# Designing a nanobody against a deazaflavin-dependent oxidoreductase

The target is a nitroreductase family deazaflavin-dependent oxidoreductase from the Terrabacteria group.

Target sequence: MPDISDAARRALSSDKTIDITTTGKQTGQPRKTEIWFMYIEGRVFITGTPGQRDWYANLVSNPDFTFHLKESAKIDLTARATPVTEPEERRRVMSAPETEWYRGQATMDQLITGSPMIEVHFD

Starting nanobody, numbered sequentially along its chain: EVQLVESGGGLVQPGGSLTLSCAASGFTVSSYFMAWYRQAPGKKRELVAGIFSNGSTKYDDSVKGRFTISRDNAKNSVYLQMNSLRAEDTAVYYCARITDPGTIDDDDVWGQGTLVTVSS

Co-folded model of the target and the binder:
Amino acid sequence: MPDISDAARRALSSDKTIDITTTGKQTGQPRKTEIWFMYIEGRVFITGTPGQRDWYANLVSNPDFTFHLKESAKIDLTARATPVTEPEERRRVMSAPETEWYRGQATMDQLITGSPMIEVHFD
Amino acid sequence: EVQLVESGGGLVQPGGSLTLSCAASGFTVSSYFMAWYRQAPGKKRELVAGIFSNGSTKYDDSVKGRFTISRDNAKNSVYLQMNSLRAEDTAVYYCARITDPGTIDDDDVWGQGTLVTVSS
């Protein structure tokens, strides 16, 4: 994160709801989706309950996207997605305090095997 | 078909109590995060309280200690007990089934809303 403003850094540590603009896998067109992100020990993740998600399929197809801060700051960040596929890393993310909501909805095994999960990297 | 029907809204004096009910059909409430949201005129819709599949609960700080969400799986219903009501609690209250939190374009289900007015 060395190239982002102080306002963006503060927002990443305090905000939760963002928009993302991805490239539609089928259409090639921009798709804007409101979503949560998780700020876990300086790393940024986007995940969900188990199941298929268009936003995940779009990011697997084209990992470049725009991360739109909109709560404490209104800042657009150029971002790149890396799917989190290793079970131990997925367990680490889903065990964090920041992902507690998901543990109320699904077992850890279901989250590790079935949840869409990406790590966000900024330019 | 999947439906949520709220009831129990009305006019109440400050300090009063009211119980909202949400009857669900077409799905099982215990399989989802069930929540109450509220929207005052000119404001964004905001989470008031939620109950997870595992039975744990979550509350907005402004209602903690005053509101209680509960679920009756046999009646497939969710409730919001509102005590010590204040003028700032005046809003339309919506019952919702949430698949992923924070995602507007998901397959969430919303009721029609029930108006709560707190007025002296």
């Amino acid at each position: 994160m060395p190239d982002i403003s102080d306002a963006a850094r503060r927002a990443l540590s305090s905000d939760k709801t963002i928009d993302i603009t991805t490239t539609g896998k089928q259409t090639g067109q921009p798709r804007k989706t409101e979503i949560w992100f998780m700020y876990i020990e300086g790393r940024v993740f986007i995940t969900g309950t188990p199941g298929q998600r268009d936003w995940y399929a779009n990011l697997v197809s084209n990992p470049d996207f725009t991360f739109h801060l909109k709560e404490s700051a209104k800042i657009d960040l150029t971002a790149r997605a890396t799917p989190v596929t290793e079970p131990e890393e997925r367990r680490r993310v889903m065990s964090a305090p920041e992902t507690e909501w998901y543990r109320g909805q699904a077992t850890m095994d279901q989250l590790i095997t079935g949840s869409p999960m990406i790590e966000v990297h900024f330019d | 078909e999947v439906q949520l029907v709220e009831s129990g809204g009305g006019l109440v004096q400050p300090g009063g109590s009211l119980t909202l009910s949400c009857a669900a059909s077409g799905f099982t409430v215990s399989s989802y995060f069930m929540a109450w949201y509220r929207q005052a005129p000119g404001k964004k819709r905001e989470l008031v309280a939620g109950i997870f599949s595992n039975g744990s609960t979550k509350y907005d700080d402004s209602v903690k200690g005053r509101f209680t969400i509960s679920r009756d799986n046999a009646k497939n219903s969710v409730y919001l007990q509102m005590n010590s009501l204040r003028a700032e609690d005046t809003a339309v209250y919506y019952c919702a089934r949430i698949t992923d939190p924070g995602t507007i374009d998901d397959d969430d289900v919303w009721g029609q809303g029930t108006l709560v007015t707190v007025s002296s």

Every structure and binding effect described here is computed rather than measured.

## CDR3 and the CDR1 contact with target W101

What happens when the binder changes from D to I at position 100? In the starting design, our first baseline, this CDR3 aspartate rests against target G48, hydrogen-bonds to the backbone of T49 and forms a salt bridge with R53. The modelled interaction gets much weaker, and the mutant has no reliable placement on the target. The likely reason is that isoleucine offers neither a negative charge nor a side-chain hydrogen-bond acceptor.

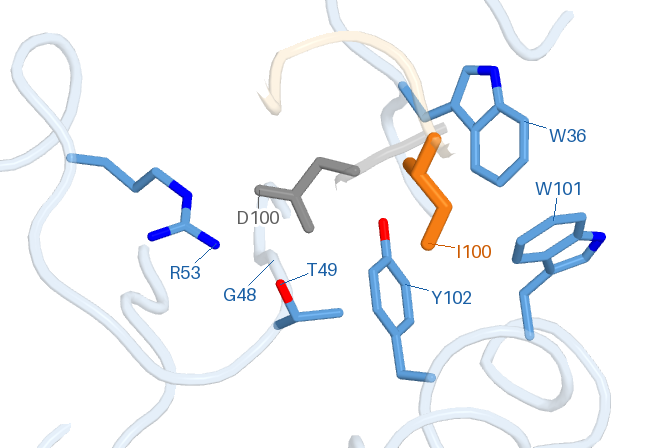
D to I at binder position 100 near target G48, T49 and R53, with the old side chain gray, the new one orange and target residues blue. Each close-up shows one of several predicted models, with close polar atoms joined by dashes; some don't hold up in repeat predictions, and the text doesn't count them.

How does the binder fare with F to Y at position 33 and T to R at position 103? Its F33 lies against target W101, while its T103 only grazes the target strand from T33 to I35. By the model, this mutant is less likely to bind than the baseline, and its pose is uncertain. The added hydroxyl or the long, charged arginine could be responsible.

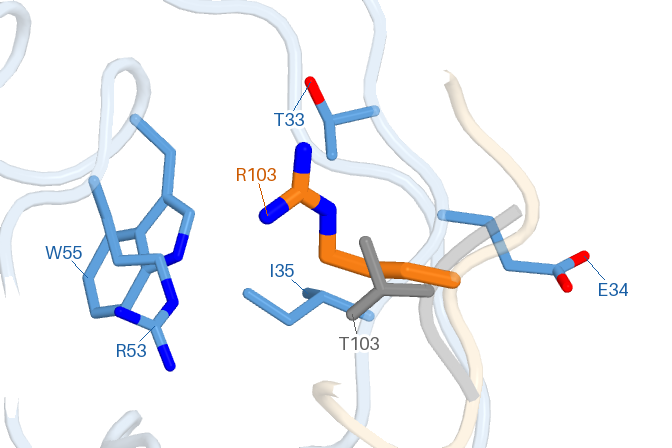
T to R at binder position 103, beside target T33, E34 and I35.

What about D to E at binder position 100, where aspartate meets target G48, T49 and R53? The modelled interaction weakens, and no clear pose emerges. Glutamate keeps the charge but is one carbon longer, which suggests that reach matters here as well as charge.

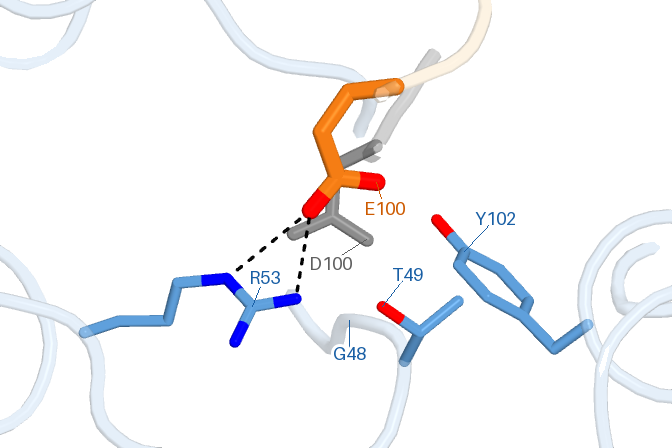
D to E at binder position 100, with target G48, T49 and R53.

Suppose the binder takes D to L at position 100 and G to Y at position 102: what follows? The aspartate engages target G48, T49 and R53, and the glycine sits lightly by target E34, I35 and W36. Binding becomes far less likely by the model, which cannot place the mutant with confidence, so the start remains the baseline. Lost polar bonds and crowding by the new ring are both plausible causes.

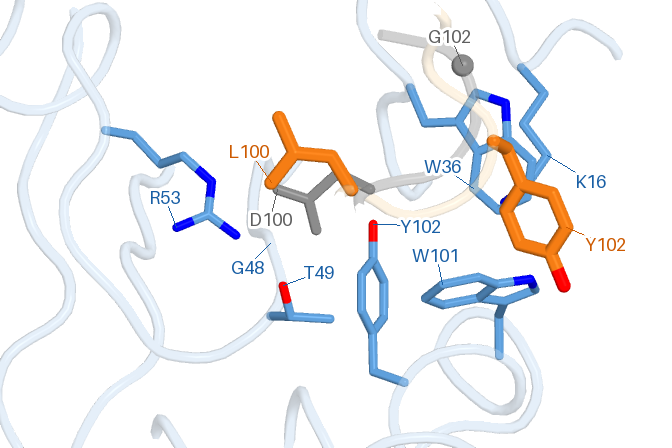
D to L at binder position 100 and G to Y at position 102, overlaid on the baseline pose near target W36, T49 and R53.

## The target helix and the loop around T49

What comes of Y to F at position 32 together with F to L at position 52? Binder Y32 just brushes target Q105, while binder F52, in CDR2, leans on W101, G104 and Q105 of the target helix. The modelled interaction gets stronger, and this mutant becomes the baseline.

Binder F32 remains marginal, L52 sits against target W101 and G104, and binder G102 gains a backbone hydrogen bond with target I35. Leucine may fit the helix more easily than a ring does, though this mutant alone cannot separate the changes.

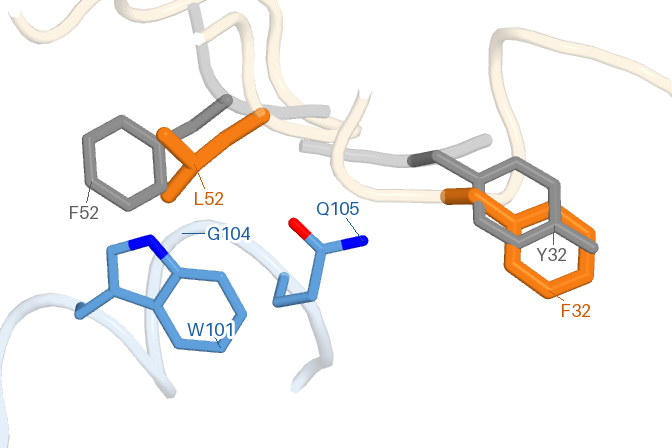
F to L at binder position 52 and Y to F at position 32, with target W101, G104 and Q105.

How does L to Y at position 52, paired with S to G at position 53, compare? Binder L52 touches target W101 and G104, and binder S53 lies against target Q105, hydrogen-bonding to it through both backbone and side chain. The model finds this mutant much less likely to bind and gives it no dependable pose. Tyrosine may crowd the helix, while glycine removes a side-chain contact and could loosen CDR2.

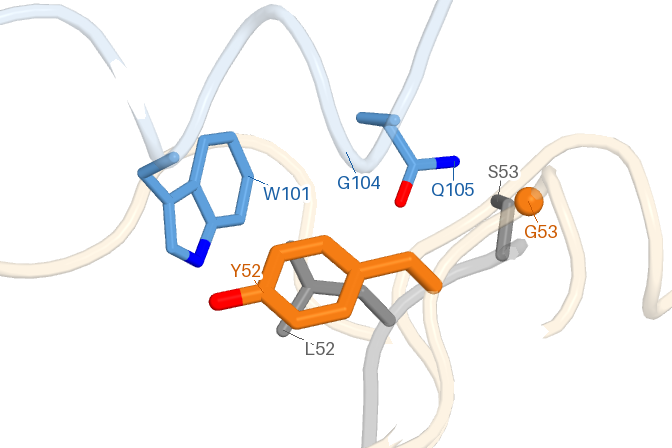
L to Y at binder position 52 and S to G at position 53, near target W101, G104 and Q105.

What does T to I at position 99 do? This binder threonine hydrogen-bonds through its backbone to target T49. The mutant is more likely to bind, by the model, and the change joins the baseline.

Binder I99 only skims target T49, R53 and W101. Its neighbor D100 now presses against target T49, while binder I104 loses contact with target E34. These contacts do not clearly explain the gain, although a small adjustment of CDR3 might.

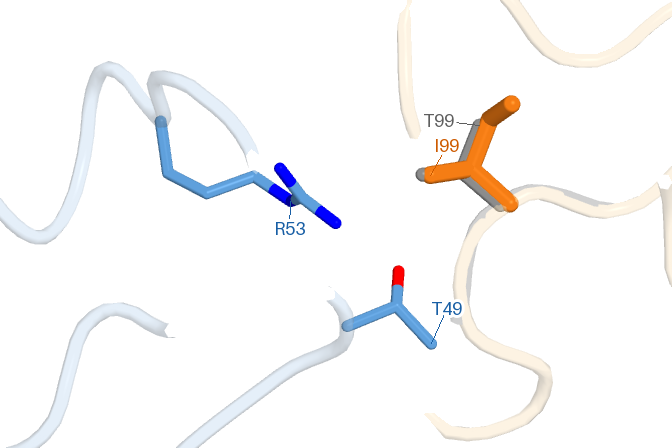
T to I at binder position 99, beside target T49 and R53.

And what of S to I at position 53, where the binder's serine touches and hydrogen-bonds to target Q105? The result is a stronger modelled interaction, so I53 is carried forward.

The hydroxyl bond is gone, but I53 still lies against target Q105, and its backbone bonds to both Q105 and the backbone of G104. Binder K58 gains contact with target W101, and binder G102 shifts its backbone bond from target I35 to W36. Binder D100 gives up a bond to the target T49 side chain, and binder D105 loses a salt bridge with target R53. Nonpolar contact and a better seat on the helix probably outweigh these losses.

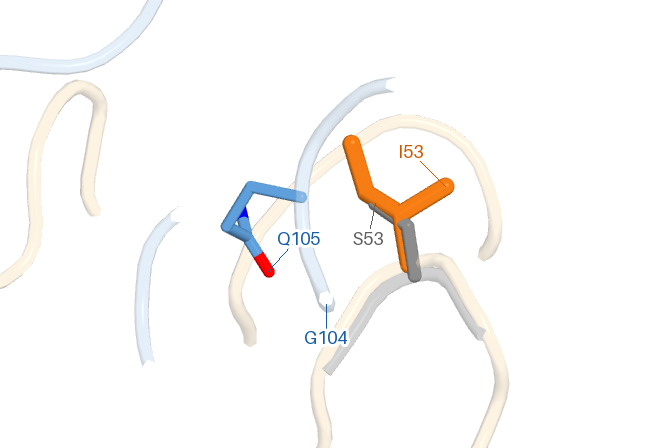
S to I at binder position 53, with target G104 and Q105.

## CDR3 beside target W36 and R53

How does this baseline respond to F to Y at position 33 plus G to K at position 102? Binder F33 rests on target W101, and binder G102 bonds backbone to backbone with target W36. The modelled interaction weakens sharply, leaving no trustworthy pose. Lysine may lack room beside the strand, but the tyrosine could also contribute.

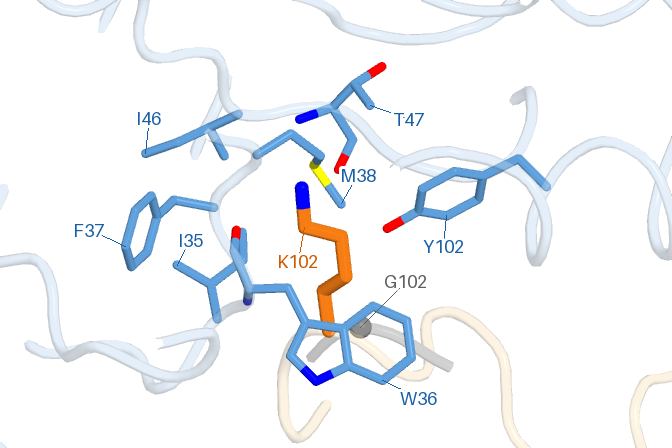
G to K at binder position 102, overlaid on the baseline pose near target I35, W36 and F37.

What if the only change is G to V at position 102, the binder's backbone partner for target W36? By the model, binding is far less likely, and the pose is unresolved. This isolates the glycine, whose lack of a side chain probably permits a close approach or a backbone shape that branched valine resists.

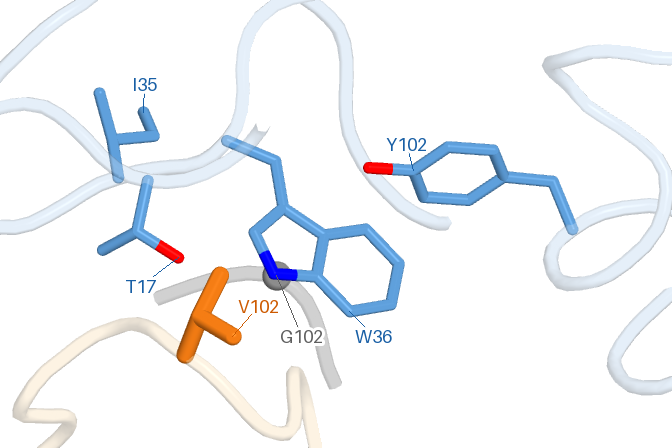
G to V at binder position 102, next to target I35 and W36.

Where does D to L at position 100 lead on its own? The baseline's aspartate still contacts target G48, the T49 backbone and R53. The modelled interaction is much weaker, with no convincing placement. Leucine resembles aspartate in shape but is nonpolar, so the missing salt bridge and hydrogen bond are the likely cause.

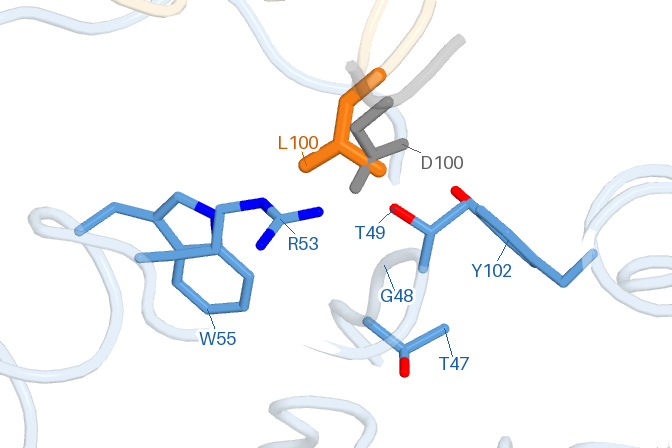
D to L at binder position 100, overlaid on the baseline pose near target G48, T49 and R53.

## CDR1 and CDR2 along the target helix

What is the effect of L to F at position 52, restoring the starting residue? Binder L52 now touches target W101, G104 and Q105. The model rates this mutant far less likely to bind, so leucine stays.

Phenylalanine reaches the same target residues, but binder K58 loses its salt bridge with target E100. The larger ring may shift how CDR2 sits, a reminder that identical neighbors need not mean an equally good fit.

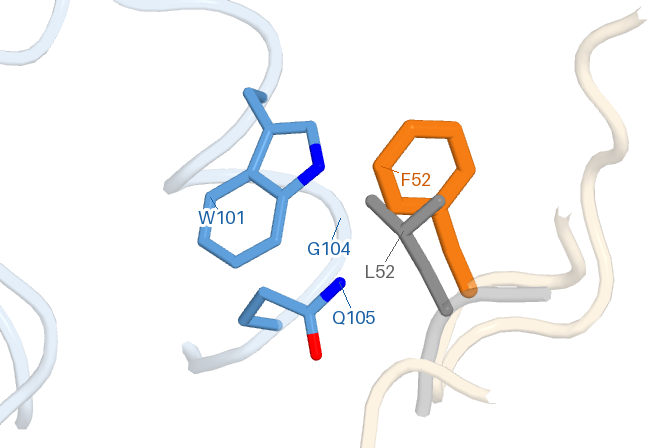
L to F at binder position 52, against target W101, G104 and Q105.

How does N to H at position 54 turn out? Binder N54 nestles against target G104, and their backbones share a hydrogen bond. Predicted binding falls well below the baseline, and the mutant cannot be placed reliably. Histidine has the same backbone, so its bulkier ring may be what prevents the close approach.

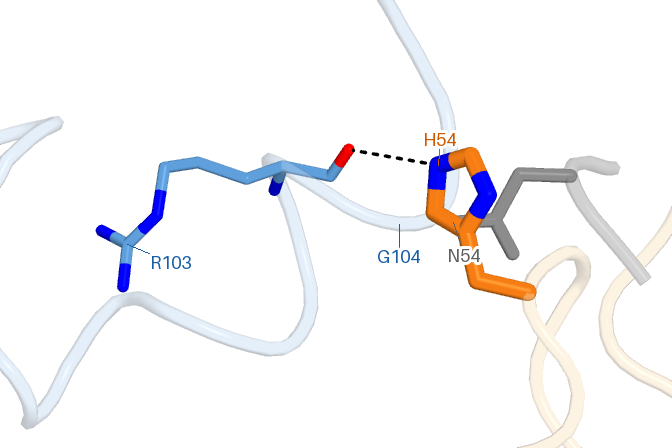
N to H at binder position 54, near target R103 and G104.

What follows from F to S at position 33, where the binder's ring meets target W101? The mutant is much less likely to bind, by the model, and has no settled pose. Small, polar serine presumably cannot replace the broad aromatic contact with tryptophan.

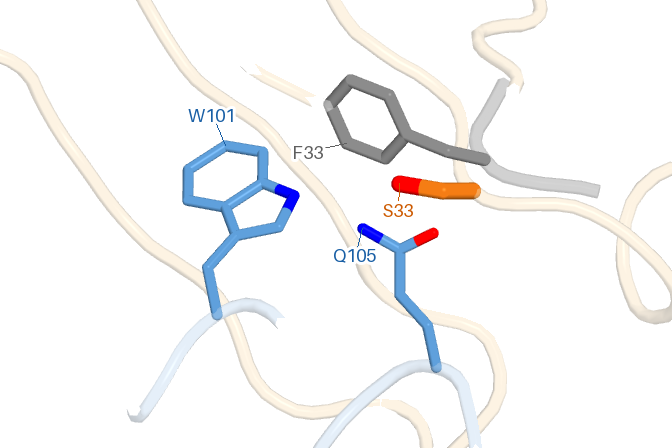
F to S at binder position 33, with target W101 and Q105.

What does L to Y at position 52 do by itself? The binder's leucine lies across target W101, G104 and Q105. The modelled interaction becomes far weaker, and the pose is in doubt. Together with the phenylalanine mutant, this suggests that an aromatic ring is too bulky or rigid for this spot.

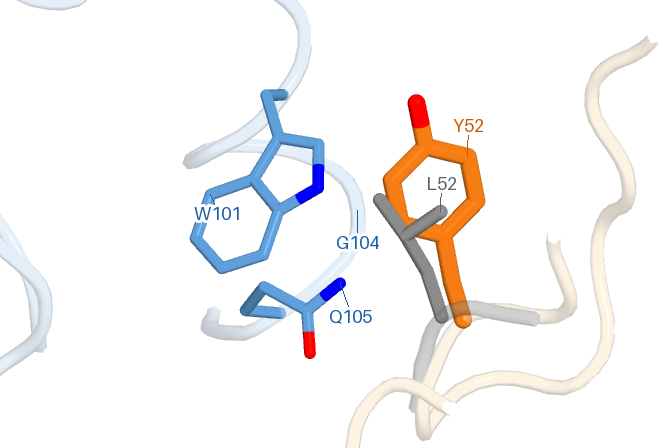
L to Y at binder position 52, beside target W101, G104 and Q105.

## The whole interface

The best design carries Y to F at position 32, F to L at position 52, S to I at position 53 and T to I at position 99. By the model, it is far more likely to bind than the start, and its interface is predicted with confidence.

Its sequence: EVQLVESGGGLVQPGGSLTLSCAASGFTVSSFFMAWYRQAPGKKRELVAGILINGSTKYDDSVKGRFTISRDNAKNSVYLQMNSLRAEDTAVYYCARIIDPGTIDDDDVWGQGTLVTVSS

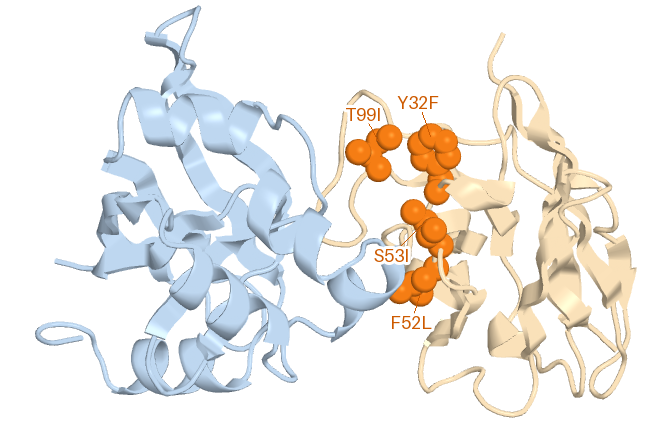
The whole final complex, with the target pale blue, the binder pale orange and side chains that differ from the start as orange spheres.

Along the target helix, the predictions favor an aromatic F33 on the binder against target W101, with aliphatic L52 and I53 nearby. They also favor keeping binder N54 close to target G104, and leaving binder K58 able to pair with target E100.

In CDR3, they favor the short, acidic D100 for target T49 and R53, and glycine at position 102 for backbone pairing with target W36. Between them, binder P101 rests on target W36 and W101, though no mutant tests it. Isoleucine is preferred to threonine at binder position 99, while the value of F32 alone is unknown.

The changes to avoid in the binder, on these predictions, are a nonpolar or longer residue at position 100, added bulk at 102, an aromatic ring at 52, histidine at 54 and loss of the ring at 33.